The target was a DUF982 domain-containing protein from Mesorhizobium.

Target sequence: MLRVPQSQFLGPEDLAICQRVFDQICADAMLDRDSTDSQALALTVLTFFQRGAVDHDELLAAVLSRLEEFTKPRGEN

Starting antibody Fv, with heavy (HC) and light (LC) chains each numbered sequentially: VH: EVQLVESGGGLVQPGGSLRLSCAASGYTSSFSVIHWVRQAPGKGLEWIGGINISSGKTIFSPKFKGRFTISADTSKNTAYLQMNSLRAEDTAVYYCARGFAGTFFLYWGQGTLVTVSS VL: DIQMTQSPSSLSASVGDRVTITCRASSSSSYSNLHWYQQKPGKAPKLLIYSASILQSGVPSRFSGSRSGTDFTLTISSLQPEDFATYYCQQTNYYTQIYTFGQGTKVEIK

The predicted pose of the binder on its target:
């Protein structure tokens, strides 16, 4: 069971933004919604939203940039 | 660095079959999708379909569903495009591209030419 | 299927000109994204802009993208000799999982 600090409340509009970004990446990457990778993606989306990327395009770009970084070989300049 | 190398192109007769390969090197994630895109001489880009190498799930343009199939060998980090019942209009350079998180095609191979001619 | 109409099919411009290329989608959808690619002769395409307006890393700032409804615009604010190429828009729809390229715009430098 994941324990999350009580400092974060997401209203319906906030959840809709996070859900749309998550749904887009899951669909485009053809991820299983039940997979460990989809769960990690959901946490990544929420993390960036809570860090202040609250606009849909800003959130999408931040998450995609994070995922791009994970796919680069180590030592790339 | 991510590199994509297409192979398997060549000359084939109408009605024939050909299998193209797209070998990916460098780190790939479970978010990575390999897409196939073709370009007939002097023409534009045409999306064929894609595959998530890790899961084996595929998507297809409705135009190509049935004649072309896409598969992968996860152990070789390689995607395949099987083309059947080839026609002259299938003559094109065939590219593979890596759809980062599936959303856009960030990395492209150099392409392999398929010529369908008697 | 979503239809993309890219215009113009070709144009000629001088170094320093402002160049505008348009893609029009047949319908609007919150499930759609649009991307722009540059392709030079004999080379594979290169991503310029994703999600209508976000500049890909390493792409010069003279390139920009915008959206108004179903109209998407790629602008080159001051055309350079290396911008001679063909430009393609690509629409993706994550609900239908269909990816469609525009017909292309060939930019020729006078």
């Amino acid at each position: 069971m994941l324990r999350v600090p009580q400092s974060q409340f997401l209203g319906p509009e906030d959840l809709a933004i996070c859900q749309r970004v998550f749904d887009q990446i899951c669909a485009d990457a053809m991820l299983d919604r039940d997979s460990t990778d989809s769960q990690a993606l959901a946490l990544t989306v929420l993390t960036f939203f809570q860090r202040g990327a609250v606009d849909h395009d800003e959130l999408l770009a931040a998450v995609l940039s994070r995922l791009e970084e994970f796919t680069k070989p180590r030592g790339e300049n | 660095e991510v590199q994509l190398v297409e192979s398997g192109g060549g000359l084939v007769q109408p009605g024939g079959s050909l299998r193209l390969s797209c070998a990916a090197s460098g780190y790939t994630s479970s978010f990575s999708v390999i897409h196939w895109v073709r370009q007939a001489p002097g023409k534009g880009l045409e999306w064929i379909g894609g595959i998530n190498i890790s899961s084996g799930k595929t998507i297809f343009s409705p135009k190509f569903k049935g004649r072309f199939t896409i598969s992968a060998d996860t152990s070789k980090n390689t995607a395949y495009l099987q083309m059947n019942s080839l026609r002259a209009e299938d003559t094109a350079v065939y590219y593979c591209a890596r759809g980062f998180a599936g959303t856009f095609f960030l990395y492209w191979g150099q392409g392999t030419l398929v010529t369908v001619s008697s | 299927d979503i239809q993309m109409t890219q215009s113009p099919s070709s144009l000629s411009a001088s170094v320093g000109d402002r160049v505008t290329i348009t893609c029009r989608a047949s319908s609007s959808s919150s499930y759609s994204n649009l991307h722009w690619y540059q392709q030079k002769p004999g080379k594979a395409p290169k991503l310029l802009i994703y999600s209508a307006s976000i500049l890909q890393s390493g792409v010069p700032s003279r390139f920009s993208g915008s959206r108004s409804g179903t109209d998407f615009t790629l602008t080159i604010s001051s055309l350079q000799p290396e911008d001679f190429a063909t430009y393609y828009c690509q629409q993706t729809n994550y609900y239908t999982q269909i990816y469609t390229f525009g017909q292309g715009t060939k930019v020729e430098i006078k």

All structures and binding outcomes described here were computed, and none was measured.

## Mutant 1: HC G50M/N52F

HC Gly50 grazed target Met30, while HC Asn52 lay against it and hydrogen-bonded to the target's Ala29 backbone. HC G50M/N52F gave a far looser predicted binder than the parent, here the starting design, and was dropped. The mutant could not be placed reliably on the target. Two larger side chains may have crowded target Met30.

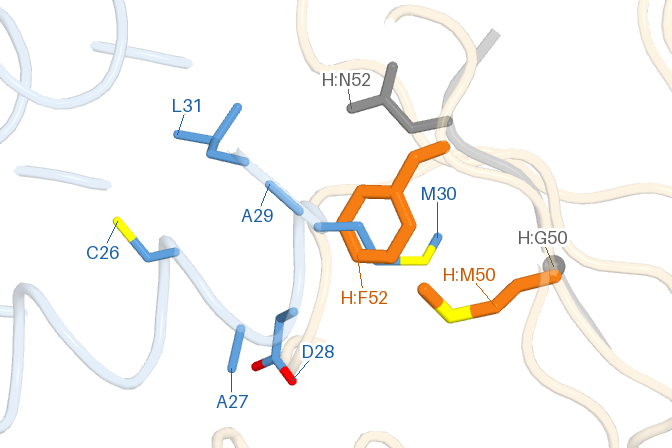
HC G50M/N52F laid onto the parent's pose near target Cys26 to Leu31, with old side chains gray, new ones orange and target residues blue. In every panel, a dashed line is a polar contact in that particular model; the text follows the consensus of the predictions, so the two can differ.

## Mutant 2: HC F100V/T103R

In CDR-H3, HC Phe100 covered target Leu64, Leu67, Glu68 and Thr71, and HC Thr103 hydrogen-bonded to target Asp28. When F100V/T103R went in, predicted affinity roughly held, and the parent was retained. The valine reached only target Glu68, while the arginine met target Leu64 and formed a salt bridge with target Asp28. That charge pair may have offset the reduced packing and the hydrogen bonds lost from LC Gln97 and LC Tyr99.

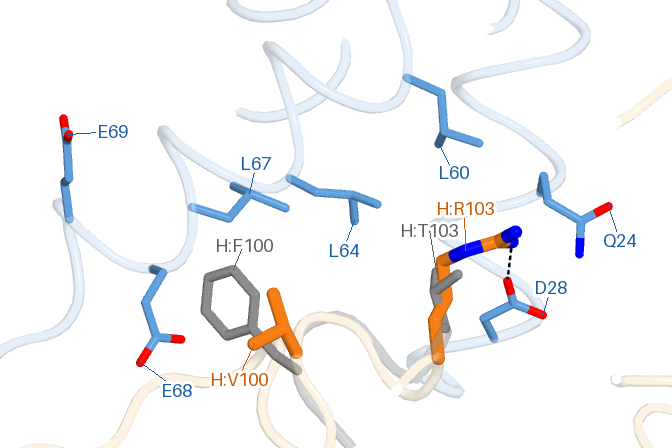
HC F100V/T103R with target Asp28, Leu64 and Glu68.

## Mutant 3: HC V33I, LC Y99P

HC Val33 rested against target Ala29 and Met30, and LC Tyr99 hydrogen-bonded to target Asp28. With HC V33I and LC Y99P, modelled association deteriorated sharply, and neither was kept. No dependable complex emerged. Proline lacks the tyrosine hydroxyl and could have distorted CDR-L3, although crowding by isoleucine was also possible.

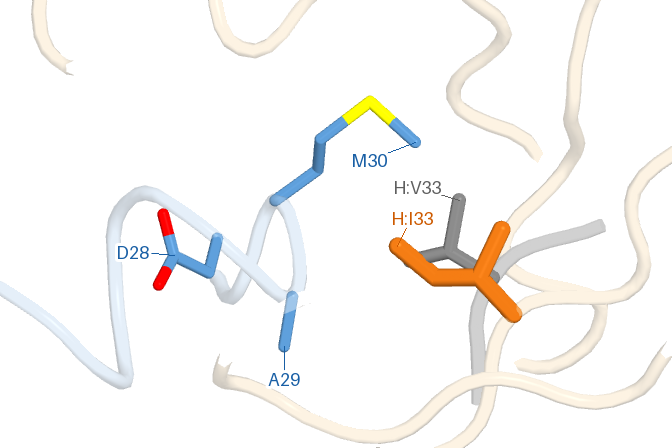
HC V33I beside target Asp28, Ala29 and Met30.

## Mutant 4: HC T103N, LC N33S/T92R

HC Thr103 and LC Asn33 hydrogen-bonded to target Asp28 and Gln24, respectively, while LC Thr92 made no lasting contact. Were HC T103N and LC N33S/T92R adopted, the target was expected to be held more weakly, so the parent stayed.

The new asparagine hydrogen-bonded to target Asp28 and the arginine formed a salt bridge with it, but the serine found no partner. LC Gln97 and LC Tyr99 also lost their hydrogen bonds, and these losses may have outweighed the gains.

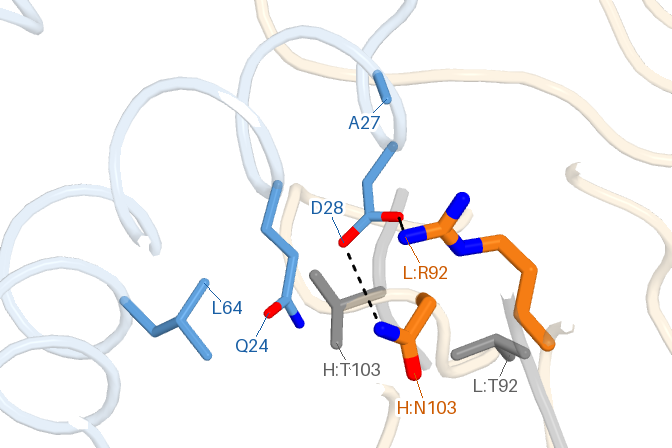
HC T103N and LC T92R around target Gln24, Ala27 and Asp28.

## Mutant 5: HC N52Q/F100P, LC T92R

HC Asn52 engaged target Ala29 and Met30, HC Phe100 lay along the target helix from Leu64 to Thr71, and LC Thr92 had no regular partner. Predicted binding after HC N52Q/F100P and LC T92R was better than the parent's, and this mutant became the parent.

LC Arg92 formed a salt bridge with target Asp28 and a hydrogen bond to the target's Ala27 backbone, while HC Thr103 and LC Tyr99 gave up their bonds to that aspartate. The glutamine kept only target Met30 and the proline only target Leu64, but HC Arg98 gained a salt bridge to target Glu68. Compact, rigid proline may have seated CDR-H3 better, though this comparison could not apportion credit.

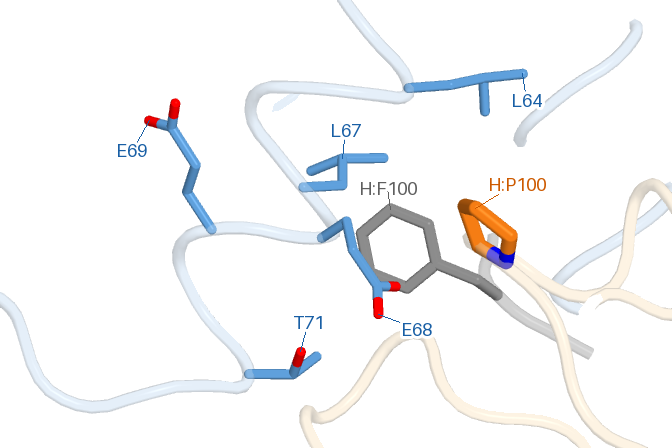
HC F100P against target Leu64, Leu67, Glu68 and Thr71.

## Mutant 6: HC F31L, LC Y94R

HC Phe31 sat among target Leu31, Asp37, Leu41 and Leu67, and LC Tyr94 lay across target Asp23, Gln24 and Ala27. The computed verdict on HC F31L with LC Y94R was destabilizing for binding, and both were discarded. The leucine gained target Ala29 but lost Asp37 and Leu41, and the arginine made no persistent contact. The aromatic rings probably covered these surfaces better.

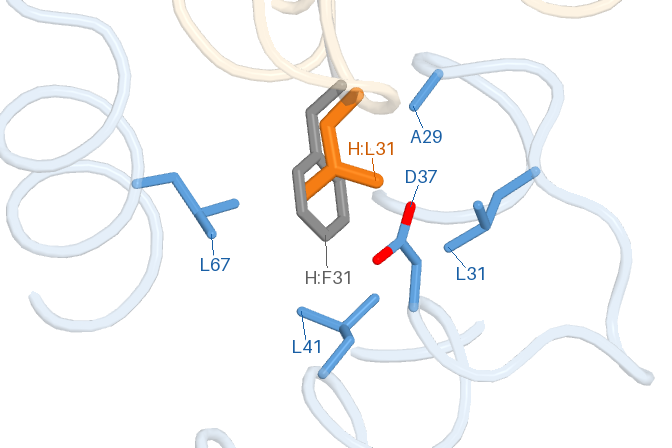
HC F31L among target Leu31, Asp37, Leu41 and Leu67.

## Mutant 7: HC T103R, LC R92T/Q97R

HC Thr103 touched target Asp28 and Leu64. LC Arg92 paired with that aspartate and, like LC Gln97, hydrogen-bonded to the target's Ala27 backbone. HC T103R with LC R92T/Q97R produced a looser predicted binder than the parent and was set aside.

HC Arg103 took over the salt bridge and bonded to target Gln24, but both bonds to target Ala27 disappeared. An arginine seemed more useful at LC 92, where it could reach carboxylate and backbone together.

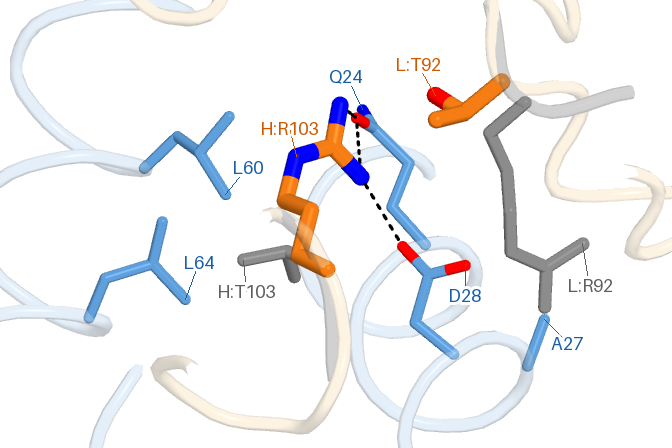
HC T103R and LC R92T near target Gln24, Ala27 and Asp28.

## Mutant 8: HC Q52N, LC N33P

HC Gln52 leaned on target Met30, and LC Asn33 hydrogen-bonded to target Gln24. When HC Q52N and LC N33P were introduced, computed affinity stayed about level, and the parent was kept. The restored asparagine regained its bond to the target's Ala29 backbone, while the proline touched target Gln24 without bonding. Gains and losses plausibly cancelled.

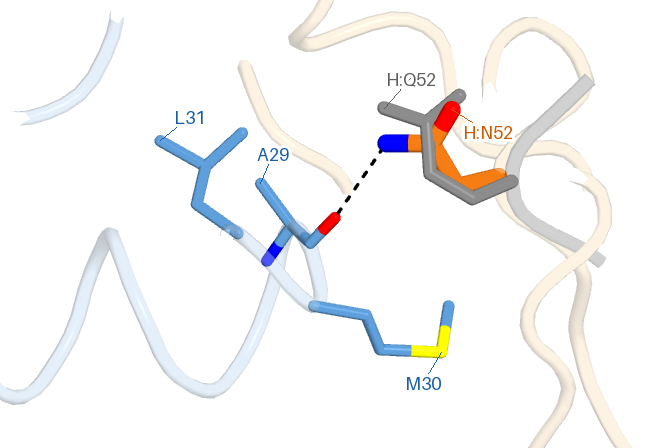
HC Q52N beside target Ala29, Met30 and Leu31.

## Mutant 9: HC I51V/K57L, LC Y31L

HC Ile51 skimmed target Met30, HC Lys57 lay against it and formed a salt bridge with target Asp32, and LC Tyr31 contacted target Arg20. With HC I51V/K57L and LC Y31L, association appeared to weaken in the model, so none was carried forward. The valine changed little, but both leucines largely lost their predecessors' contacts. Leucine probably lacked the charge or reach these sites favored.

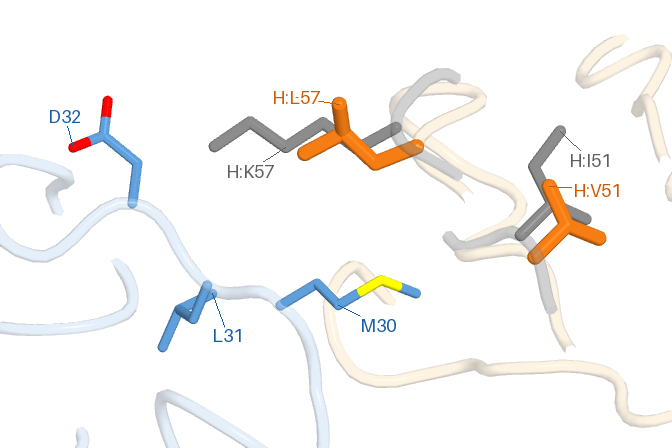
HC I51V/K57L near target Met30, Leu31 and Asp32.

## Mutant 10: HC S30G/F31V

In CDR-H1, HC Ser30 hydrogen-bonded to target Asp37, and HC Phe31 occupied the adjoining leucine patch. Adopting S30G/F31V was predicted to loosen the hold on the target, and the parent stood. Glycine lost the hydrogen bond, and valine kept target Leu31 and Leu67 but missed Asp37 and Leu41. As in mutant 6, a smaller aliphatic residue seemed to underfill the patch, though neither mutant tested that alone.

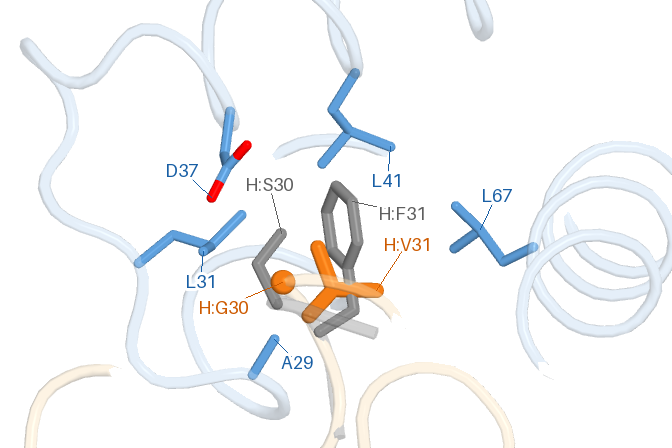
HC S30G/F31V with target Leu31, Asp37, Leu41 and Leu67.

## Mutant 11: HC Q52N/P100F, LC N33P

HC Gln52 touched target Met30, HC Pro100 touched target Leu64, and LC Asn33 bonded to target Gln24. Modelled binding after HC Q52N/P100F and LC N33P was far worse than the parent's, and the mutant was rejected.

The phenylalanine met target Glu68 and Thr71 instead of Leu64. HC Ala101 lost its backbone bond to target Ala29, HC Thr103 left target Leu64, and HC Arg98 lost its salt bridge. Only P100F separated this design from the roughly neutral mutant 8, so it accounted for the drop in this background, probably by unseating CDR-H3.

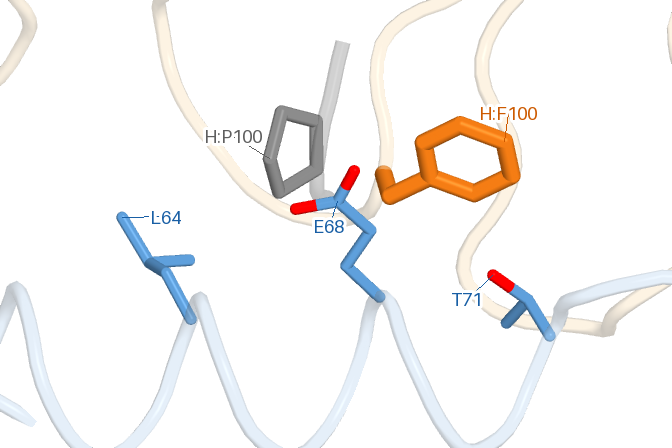
HC P100F against target Leu64, Glu68 and Thr71.

## Mutant 12: LC N33S/Y95R

LC Asn33 hydrogen-bonded to target Gln24, whereas LC Tyr95 had no consistent contact. For N33S/Y95R, the predicted verdict was stabilizing for binding, and this mutant became the parent.

The serine bonded to target Asp57 instead, and HC Thr103 regained its bond to target Asp28, although HC Arg98 and HC Tyr107 lost their interactions with target Glu68. LC Arg95 found no fixed partner but might have complemented the acidic target at a distance. N33S had also appeared in the weaker mutant 4, so any benefit from it may have depended on context.

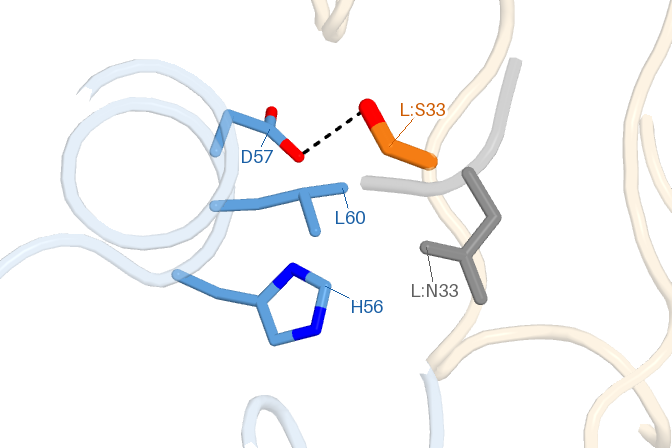
LC N33S near target His56, Asp57 and Leu60, with the previous binder laid onto the new pose.

## Mutant 13: HC Y27L/T103H/L106Y

HC Thr103 bonded to target Asp28 and touched target Leu64. HC Tyr27 only brushed target Phe70 and Thr71, as HC Leu106 did target Glu68. Y27L/T103H/L106Y yielded a binder expected to be looser than the parent, and it was not retained.

The histidine kept the threonine's partners and added target Leu60, and the new leucine made a backbone bond to target Thr71. HC Tyr106 was disengaged, and HC Phe104 lost target Leu64. These mixed changes did not clearly explain the decline.

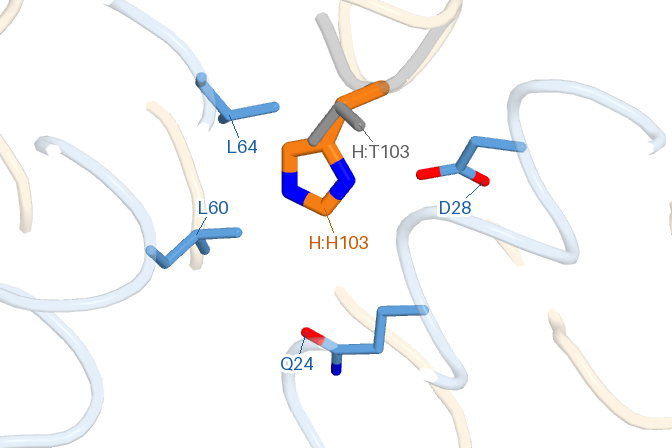
HC T103H among target Gln24, Asp28, Leu60 and Leu64.

## Mutant 14: HC T103N, LC I54R

HC Thr103 spanned target Asp28 and Leu64, and LC Ile54 just reached target Ala61. When HC T103N and LC I54R were put in, predicted affinity fell steeply, and both were abandoned.

The arginine settled against target Ala61, and the asparagine kept the bond to target Asp28. However, HC positions 100 and 103 both lost target Leu64, and LC Arg92 lost its bond to the target backbone. Together with mutant 4, this suggested that asparagine replaced threonine poorly, perhaps for want of a methyl group, but T103N was never isolated.

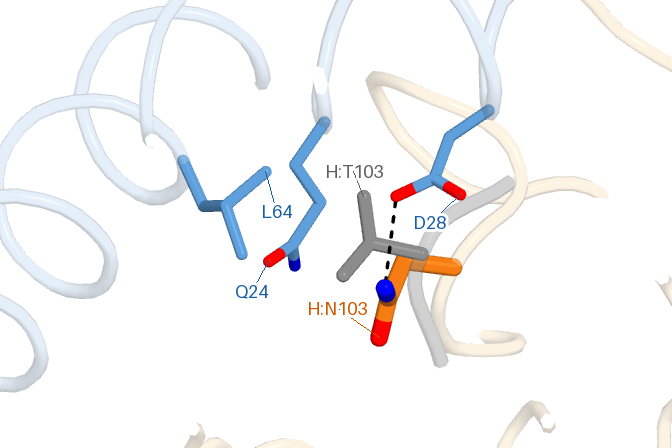
HC T103N with target Gln24, Asp28 and Leu64.

## Mutant 15: HC G50F, LC S51Y/R92N

HC Gly50 bordered target Met30, LC Ser51 bonded to the target's Asp57 backbone and touched its Ala61, and LC Arg92 held target Ala27 and Asp28. With HC G50F and LC S51Y/R92N, computed association deteriorated greatly, and the parent remained. No trustworthy arrangement was obtained, so contacts could not explain the result. Crowding by either ring and loss of the salt bridge were plausible causes.

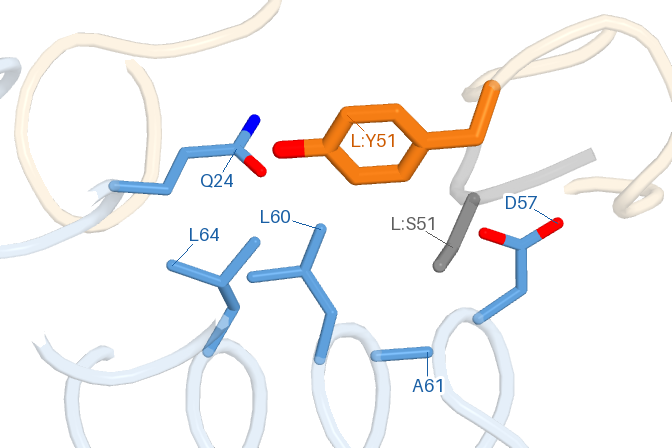
LC S51Y near target Asp57, Leu60 and Ala61.

## The resulting design

Mutant 12 was the best overall, carrying HC N52Q/F100P and LC N33S/T92R/Y95R. It was predicted to bind far better than the starting design, with a confidently modelled interface.

Final sequence: VH: EVQLVESGGGLVQPGGSLRLSCAASGYTSSFSVIHWVRQAPGKGLEWIGGIQISSGKTIFSPKFKGRFTISADTSKNTAYLQMNSLRAEDTAVYYCARGPAGTFFLYWGQGTLVTVSS VL: DIQMTQSPSSLSASVGDRVTITCRASSSSSYSSLHWYQQKPGKAPKLLIYSASILQSGVPSRFSGSRSGTDFTLTISSLQPEDFATYYCQQRNYRTQIYTFGQGTKVEIK

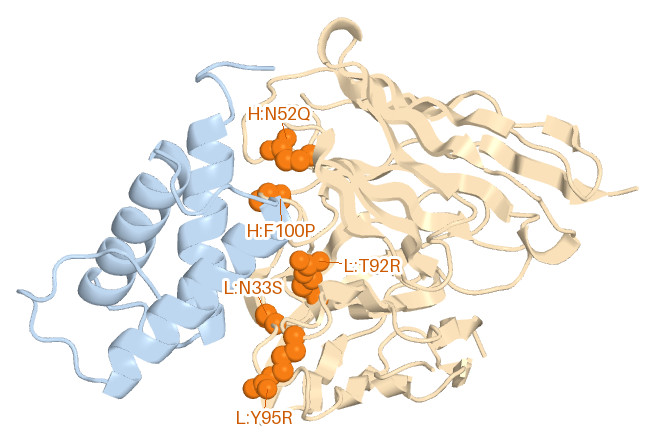
The final complex, with the target pale blue, the binder pale orange and side chains that differ from the start as orange spheres.

## What the predictions favored

At the center, the predictions favored arginine at LC 92 for target Ala27 and Asp28, threonine at HC 103 between target Asp28 and Leu64, and proline at HC 100 against target Leu64. The preference for proline over phenylalanine had the most direct support.

Around these, they favored an aromatic HC Phe31 in the leucine patch, a hydroxyl at HC 30 for target Asp37, and HC Val33, Gln52, Lys57 and Ile59 surrounding target Met30. Small polar residues at LC 33 and 51, with framework LC Arg67, suited target Asp57, while tyrosines at LC 31 and 94 covered target Arg20 and Gln24.

They disfavored designs with bulk at HC 50, HC 52 or LC 51, smaller aliphatics at HC 31, asparagine at HC 103, proline at LC 99, or removal of LC Arg92. Those substitutions all came with others, so each caution remained an inference.